# Reading a nanobody interface on Nob1

A proline sits in a loop just past a helix of the Thermoplasmatales endoribonuclease Nob1, and three side chains of our starting nanobody gather around it.

Target sequence: MFVIDTSAILSRRISIADDNYIFTPGVISEIKKGKLKIILDSVPLNIKMPGIDSINAVIKAANETGDLHVLSNVDIEVIAMAYEIHGIIISDDYAIQNVARHMHIKYEGADLKTIDKKLKWRYRCTGCRRVYNDYIETCPVCGHKTKRFTYK

Starting nanobody: QVQLQESGGGLVQPGGSLRLSCAASGFTISSYGVSWVRQAPGEGREWVSSIGAGGGSAYYDDSVKGRFTIARDNVKNTLYLLMDSLKSDDTAVYYCVTKLRRGSPRGKEDVWGQGTQVTVSS

A model of the two together, with the target as the first chain:
């Protein structure tokens, strides 16, 4: 399960309809207009709110790392959700990643171009569905983002 | 009783065309944003197209832009997806979806159709 920060939603690297992605109410509320708002208003999403104990744990950890003053309440909400469910945070925000590392929460960058595992990962274009054996962010044929999947 | 019911799927050859229909009952479809999503076997759900409430704008995933058209018939209370130039990668179950009472976690109601199968094979 992945927990998505606001910048990762605005990235074209994830499919919003994919039920492997969890969004917090704060992240959703930051999208106020445009194409993405229209999509979010009609597509069922996996929205969850972290509990107060998880939020307090993140605040304590962020204070210990010195990042508390640069994290928004929405950022804390994202980290707390991932802490609570043992999820993976998707974010390029350095302060989010630093607090996550301190709390032993897994995280990935929103660009996703670097994940290659011992399992055989392949990448499928979300548009033309062409399959690539190596990571490629954008399909060179149709311009859509790729999505990883595993086989064997 | 609130329902969405898809129809119009089938087996077509690459380059073929289909029109999917999504009939709404128990609510006025033009009052809400409505989307098409699809799911192929072994994959997560993928957003295809959306149309906003009222006479709102239509948006498409880049993979279908120029090939698919979303349209709404308010007299028939029905959403359509017109699919042209179909490719094998368009093979999936297609769902129409909406959210009623949006903006409130307690008042939110997700409405799904049961899906219609589209199969594109040579």
């Amino acid at each position: 399960m992945f927990v998505i920060d606001t910048s990762a939603i605005l990235s074209r690297r994830i499919s919003i309809a994919d039920d492997n992605y969890i969004f917090t109410p704060g992240v959703i509320s930051e999208i106020k207009k445009g194409k993405l708002k229209i999509i979010l208003d009609s597509v069922p999403l996996n929205i969850k709110m972290p509990g107060i104990d998880s939020i307090n744990a993140v605040i304590k950890a962020a204070n210990e790392t010195g990042d508390l003053h640069v994290l928004s309440n929405v950022d804390i909400e994202v980290i707390a959700m991932a802490y609570e469910i043992h999820g993976i945070i998707i974010s390029d925000d350095y302060a989010i990643q630093n607090v996550a590392r301190h709390m032993h929460i897994k995280y990935e960058g929103a660009d996703l171009k670097t994940i290659d595992k011992k399992l055989k990962w392949r990448y499928r274009c979300t548009g033309c569905r062409r399959v690539y054996n190596d990571y490629i962010e954008t399909c060179p044929v149709c311009g859509h983002k790729t999505k990883r999947f595993t086989y064997k | 009783q609130v329902q969405l019911q898809e129809s119009g799927g089938g087996l077509v050859q690459p380059g073929g065309s289909l029109r999917l229909s999504c009939a709404a009952s128990g609510f006025t479809i033009s009052s809400y944003g409505v989307s098409w999503v699809r799911q192929a076997p072994g994959e997560g759900r993928e957003w295809v197209s959306s149309i906003g409430a009222g006479g709102g704008s239509a948006y498409y995933d880049d993979s279908v832009k120029g090939r698919f058209t979303i349209a709404r018939d308010n007299v028939k209370n029905t959403l359509y997806l017109l699919m042209d130039s179909l490719k094998s990668d368009d093979t999936a179950v297609y769902y129409c979806v909406t959210k009623l009472r949006r903006g409130s976690p307690r008042g939110k109601e997700d409405v799904w159709g049961q899906g219609t199968q589209v199969t594109v094979s040579s």

Every structure and every shift in binding described here is a computational prediction, unconfirmed by measurement. Each design alters the parent sequence, meaning the best binder so far. Positions are numbered sequentially along each chain, not by an antibody scheme.

## The CDRs along the target helix

Should S to R at position 50 be avoided? Yes, predicted binding drops sharply. The binder's S50, in CDR2, only grazes target I38, I39 and S42, and with arginine no reliable complex emerges. A long, charged side chain probably fits poorly beside two isoleucines.

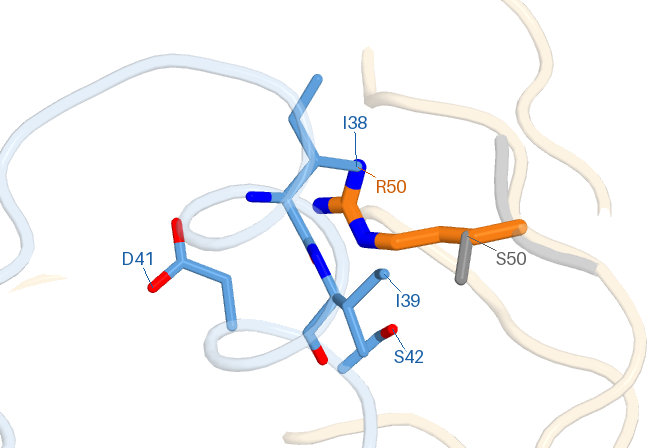
S to R at position 50, overlaid on the parent pose near target I38, I39 and S42, with the old side chain gray, the new one orange and target residues blue. Each close-up shows one of several predicted models, with close polar atoms joined by dashes; a bond that most other predictions lack is treated as absent in the text.

Does K to I at position 99 lose or gain affinity? It is predicted to lose a great deal. The binder's K99, in CDR3, hydrogen-bonds to the backbone of target L40 and rests against D41, S42 and V43. Isoleucine's side chain cannot make that bond, which may matter, but its pose is too uncertain to tell.

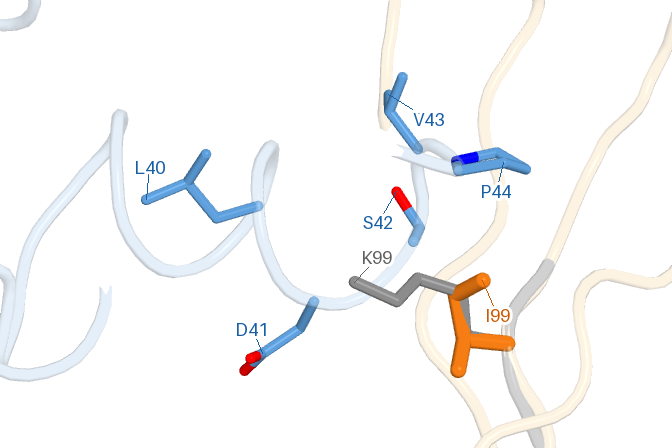
K to I at position 99, overlaid on the parent pose beside target L40 through P44.

Should K to F at position 99 go into affinity maturation? No, it seems to undermine modelled binding severely, leaving no dependable pose. Phenylalanine also lacks lysine's hydrogen-bonding tip, and its rigid ring may be hard to fit at the end of the target helix.

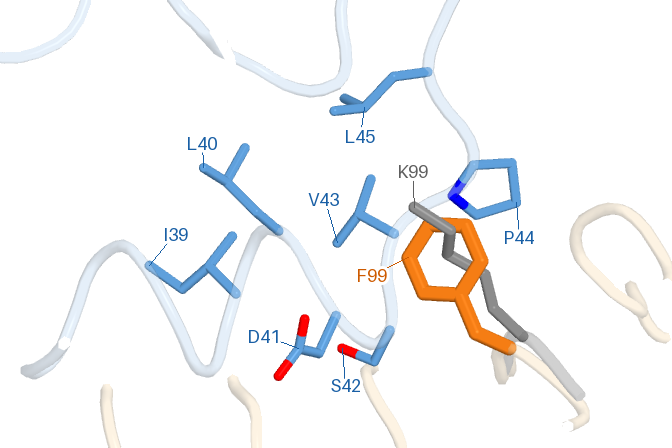
K to F at position 99, overlaid on the parent pose beside target I39 through L45.

Does S to L at position 35 compromise binding? Yes, predicted binding is badly compromised. The binder's S35, in CDR1, hydrogen-bonds to target S42, whereas the leucine design cannot be placed with confidence. Leucine removes the hydroxyl and adds bulk, and either could be responsible.

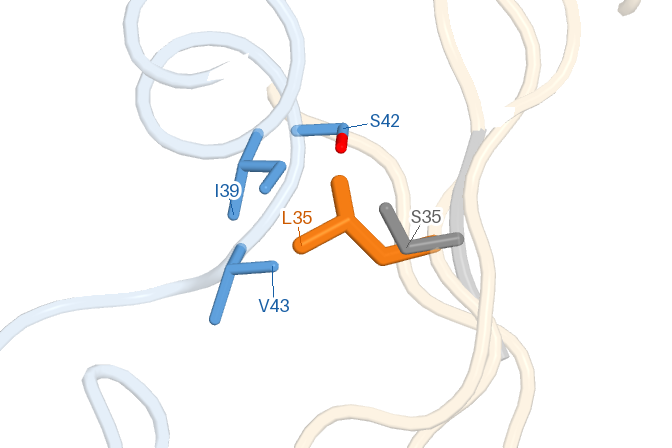
S to L at position 35, overlaid on the parent pose near target I39, S42 and V43.

Following V to L at position 34, G to I at position 52 and T to W at position 98, how does the binder compare with the parent sequence? It is expected to bind far worse, and its placement is unresolved. In the parent, binder V34 and T98 brush target S42, while binder G52 brushes target I38. Each CDR receives a larger residue, so crowding is plausible, but no single change can be blamed.

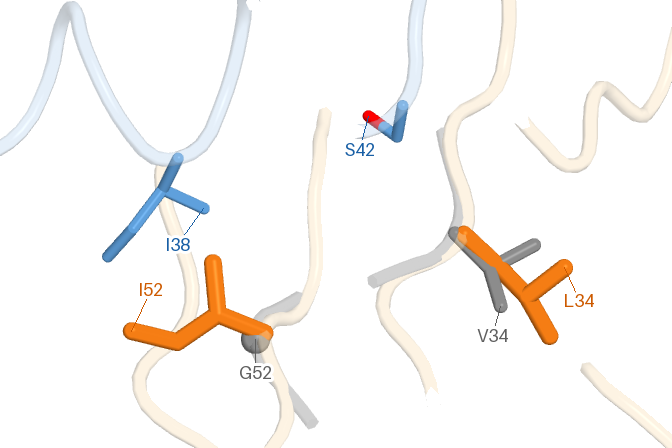
G to I at position 52 and V to L at position 34, overlaid on the parent pose near target I38 and S42.

Does V to M at position 34 undermine what the parent sequence does well? No, predicted binding improves, and this design becomes the parent. Either side chain at this CDR1 position hardly reaches target S42. Elsewhere, binder K65 comes near target K35, a pairing of like charges that would ordinarily be unfavorable. The contacts do not explain the gain.

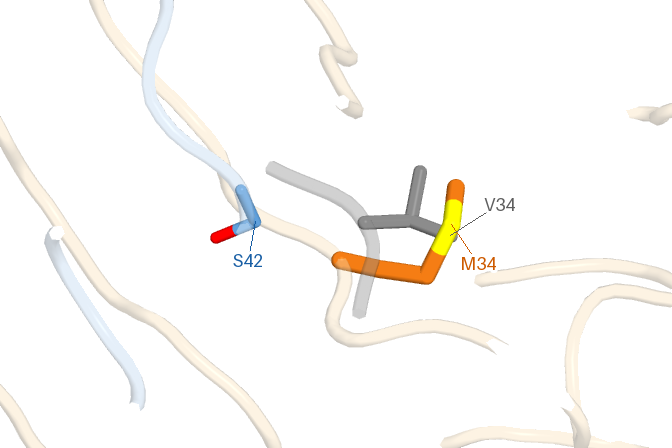
V to M at position 34, with target S42.

## The base of CDR3

Should we steer clear of T to Y at position 98? Yes, computed binding falls steeply. The binder's T98 has only glancing contact with target S42 and P44, yet tyrosine leaves no trustworthy pose. Threonine may matter more for shaping CDR3 than for touching the target.

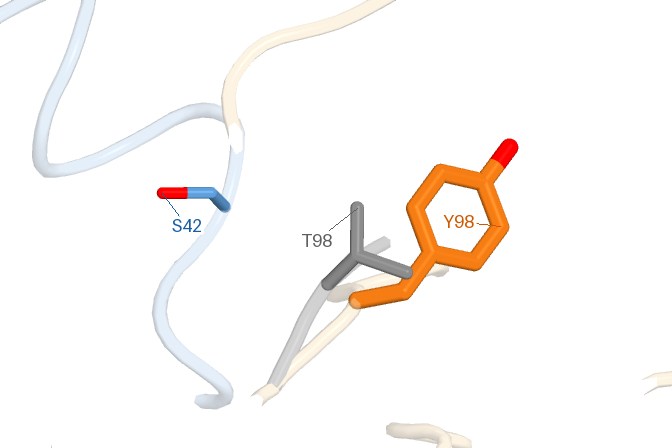
T to Y at position 98, overlaid on the parent pose near target S42.

Is affinity gained or lost with T to Q at position 98? The prediction is a large loss, again without a settled complex. Glutamine is polar like threonine, so polarity alone appears insufficient near target S42 and P44. Threonine's short, branched shape may be what counts.

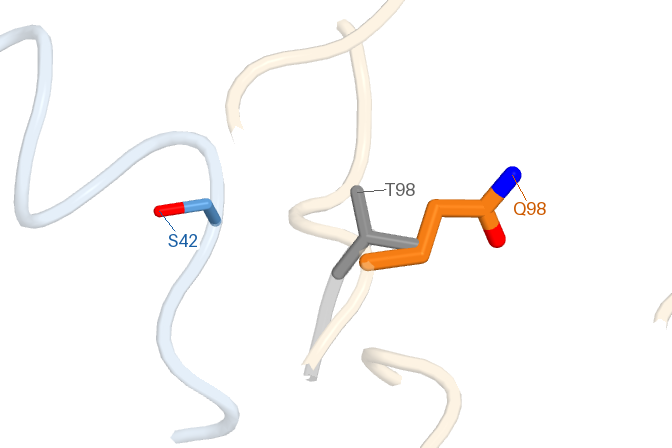
T to Q at position 98, overlaid on the parent pose near target S42.

Is D to E at position 110 worth carrying forward? No, it seems to weaken predicted binding. Both residues lie against target P44 and carry the same charge. Glutamate's extra methylene may fit less comfortably, though the contacts show no clear cause.

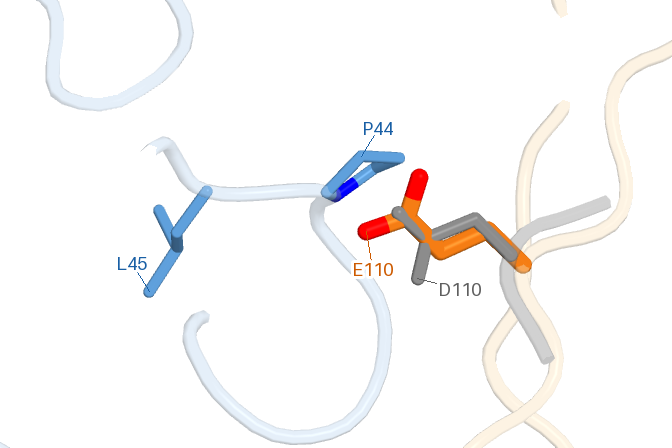
D to E at position 110, with target P44 and L45.

Does V to R at position 97 impair binding? Yes, modelled binding suffers greatly. The binder's V97 meets the ring of target P44, a natural pairing of nonpolar surfaces. Arginine yields no credible pose, perhaps because it forces length and charge into that contact.

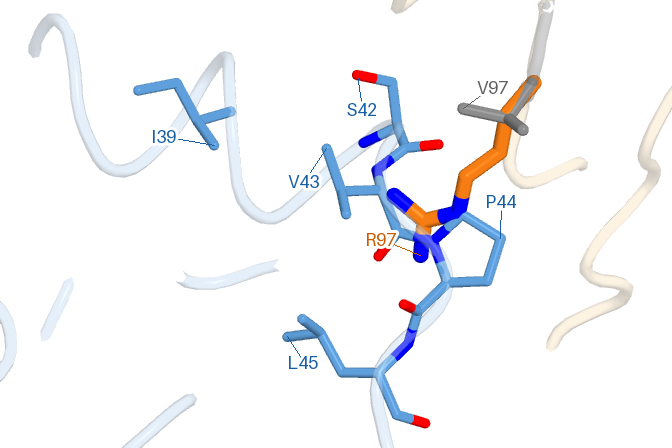
V to R at position 97, overlaid on the parent pose near target I39 and S42 through L45.

## CDR2, CDR3 and the neighboring framework

After I to M at position 51, how does the binder compare? It is predicted to bind comparably, and the parent sequence keeps its isoleucine. Both residues only skim target I38, suggesting that this CDR2 side chain contributes little directly.

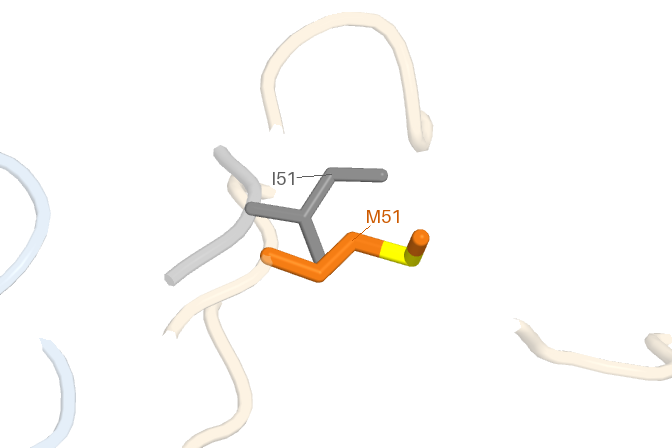
I to M at position 51, with no target residue close enough to draw.

Do Y to L at position 59, K to V at position 99 and P to W at position 105 undercut the parent sequence? No, they build on its predicted binding, and all three are kept. Binder L59 retains tyrosine's contacts with target K35 and I38 and adds I39. Binder V99 keeps target S42 and V43 while trading D41 for P44. Where binder P105 scarcely met target I47, W105 spreads across P25, I47 and M49.

Elsewhere, binder S35 settles against target S42, binder K108 reaches target I47, and binder K65 is no longer close to target K35. Broader nonpolar contact is a likely explanation, though the credit cannot be divided. Lysine is evidently dispensable at position 99 in this combination, but valine alone might not help, given the result with isoleucine.

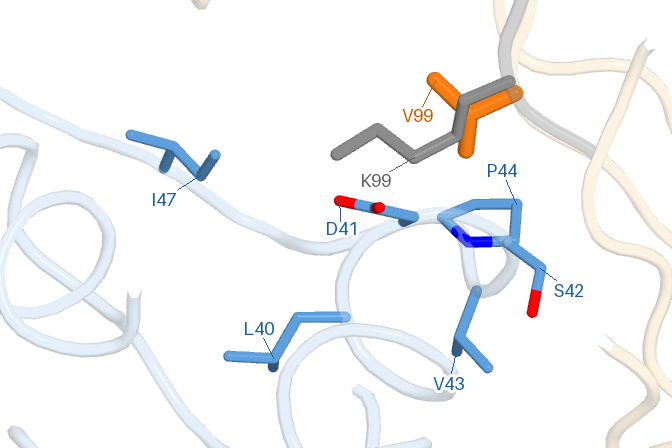
K to V at position 99, with target L40 through P44 and I47.

Is S to V at position 50 one to avoid? Yes, expected binding drops a long way. The binder's S50 now rests on target I39, so a nonpolar replacement might look attractive, but valine gives no reliable pose. Together with the arginine result, this suggests a position with little spare room or a need for serine's hydroxyl.

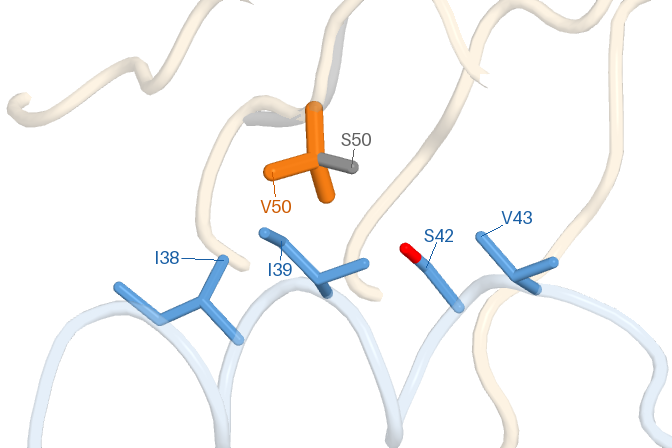
S to V at position 50, overlaid on the parent pose near target I38, I39, S42 and V43.

Does G to D at position 52 lower or raise affinity? It raises predicted affinity, and the change joins the parent sequence. Glycine hardly reaches target I38, whereas aspartate sits against it. In the framework, binder E46 gains contact with target I14, and binder W47 meets target R13 and forms a backbone hydrogen bond with I14. The backbone bond between binder R45 and target D18 is lost. The benefit may come from this wider reseating as much as from the new side chain's own contact.

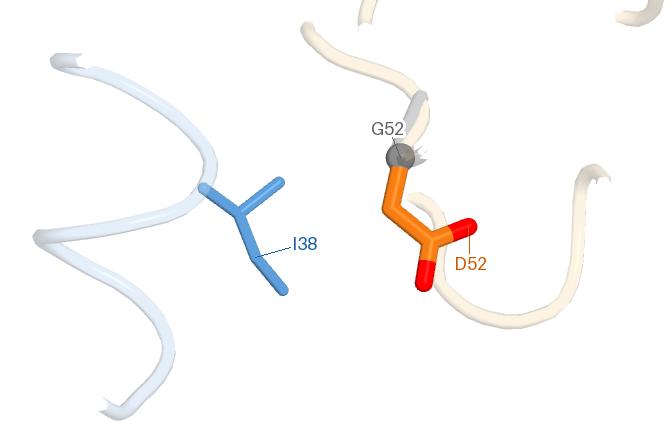
G to D at position 52 beside target I38, with the old binder overlaid on the new pose.

Does T to S at position 98 belong in a maturation round? No, it seems to damage computed binding heavily. Serine grazes target S42 and P44 just as threonine does, but the pose shifts. Binder R45 regains hydrogen bonds to target S15 and D18, while binder E46 and W47 lose their new contacts with target R13 and I14. Since smaller and larger replacements both fare poorly, threonine's particular shape probably helps position the binder.

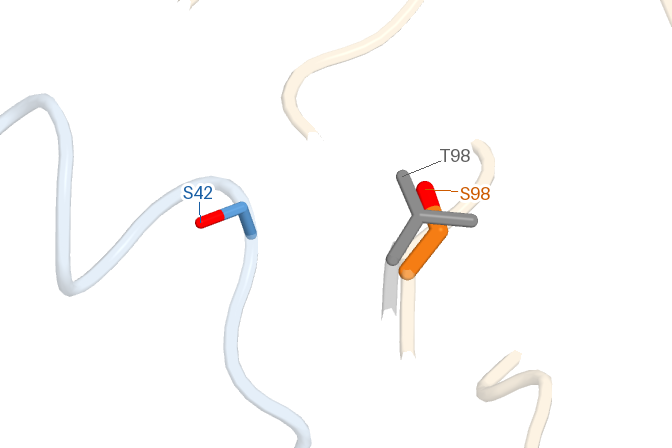
T to S at position 98, with target S42.

Do V to I at position 97, V to W at position 99 and W to L at position 105 compromise binding? Yes, the predicted loss is large, and no convincing pose remains. The first two changes add bulk where the binder's valines meet target P44, while the third shrinks the side chain covering target P25, I47 and M49. Crowding, lost coverage or both could be responsible.

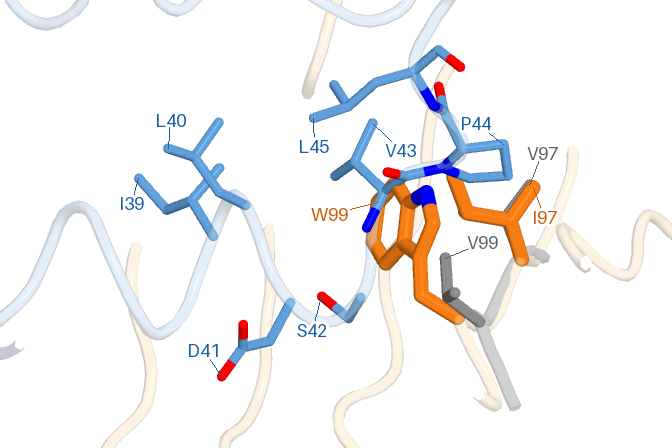
V to W at position 99 and V to I at position 97, overlaid on the parent pose beside target I39 through L45.

## The whole interface

The best design carries M34, D52, L59, V99 and W105. It is predicted to bind far better than the start, with a confidently modelled interface.

Its sequence: QVQLQESGGGLVQPGGSLRLSCAASGFTISSYGMSWVRQAPGEGREWVSSIDAGGGSALYDDSVKGRFTIARDNVKNTLYLLMDSLKSDDTAVYYCVTVLRRGSWRGKEDVWGQGTQVTVSS

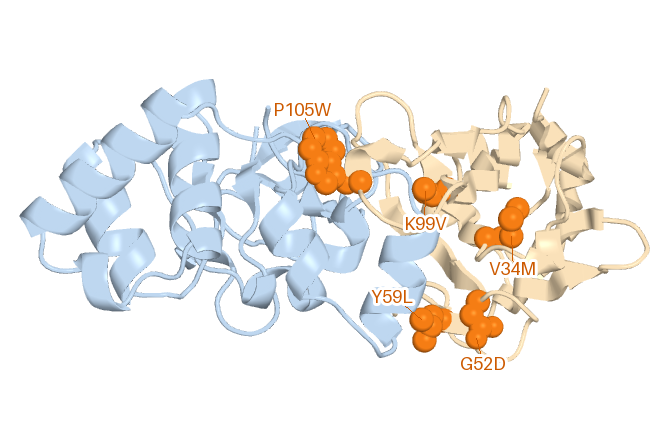
The final complex, with the target pale blue, the binder pale orange and side chains that differ from the start as orange spheres.

The predictions favor a binder that covers Nob1's nonpolar surfaces with closely fitted side chains. Around target P44, that means compact valines at binder positions 97 and 99, alongside W112 and the short acidic D110. The binder's broad W105 ring covers target P25, I47 and M49. Along the helix, binder L59 and D52 meet target I38, binder S50 stays small against target I39, and binder S35 offers a hydroxyl to target S42.

The framework carries much of the remaining interface. Binder W47 lies against target R13, I14 and I39, and salt bridges join binder R45 to target D19 and binder D62 to target R13, although none of these binder positions is varied here.

The predictions also favor methionine at binder position 34 and threonine at 98, despite their slight contact with the target. They argue against enlarging the serines at 35 and 50, placing arginine at 97, putting isoleucine or an aromatic ring at 99, and lengthening the acid at 110.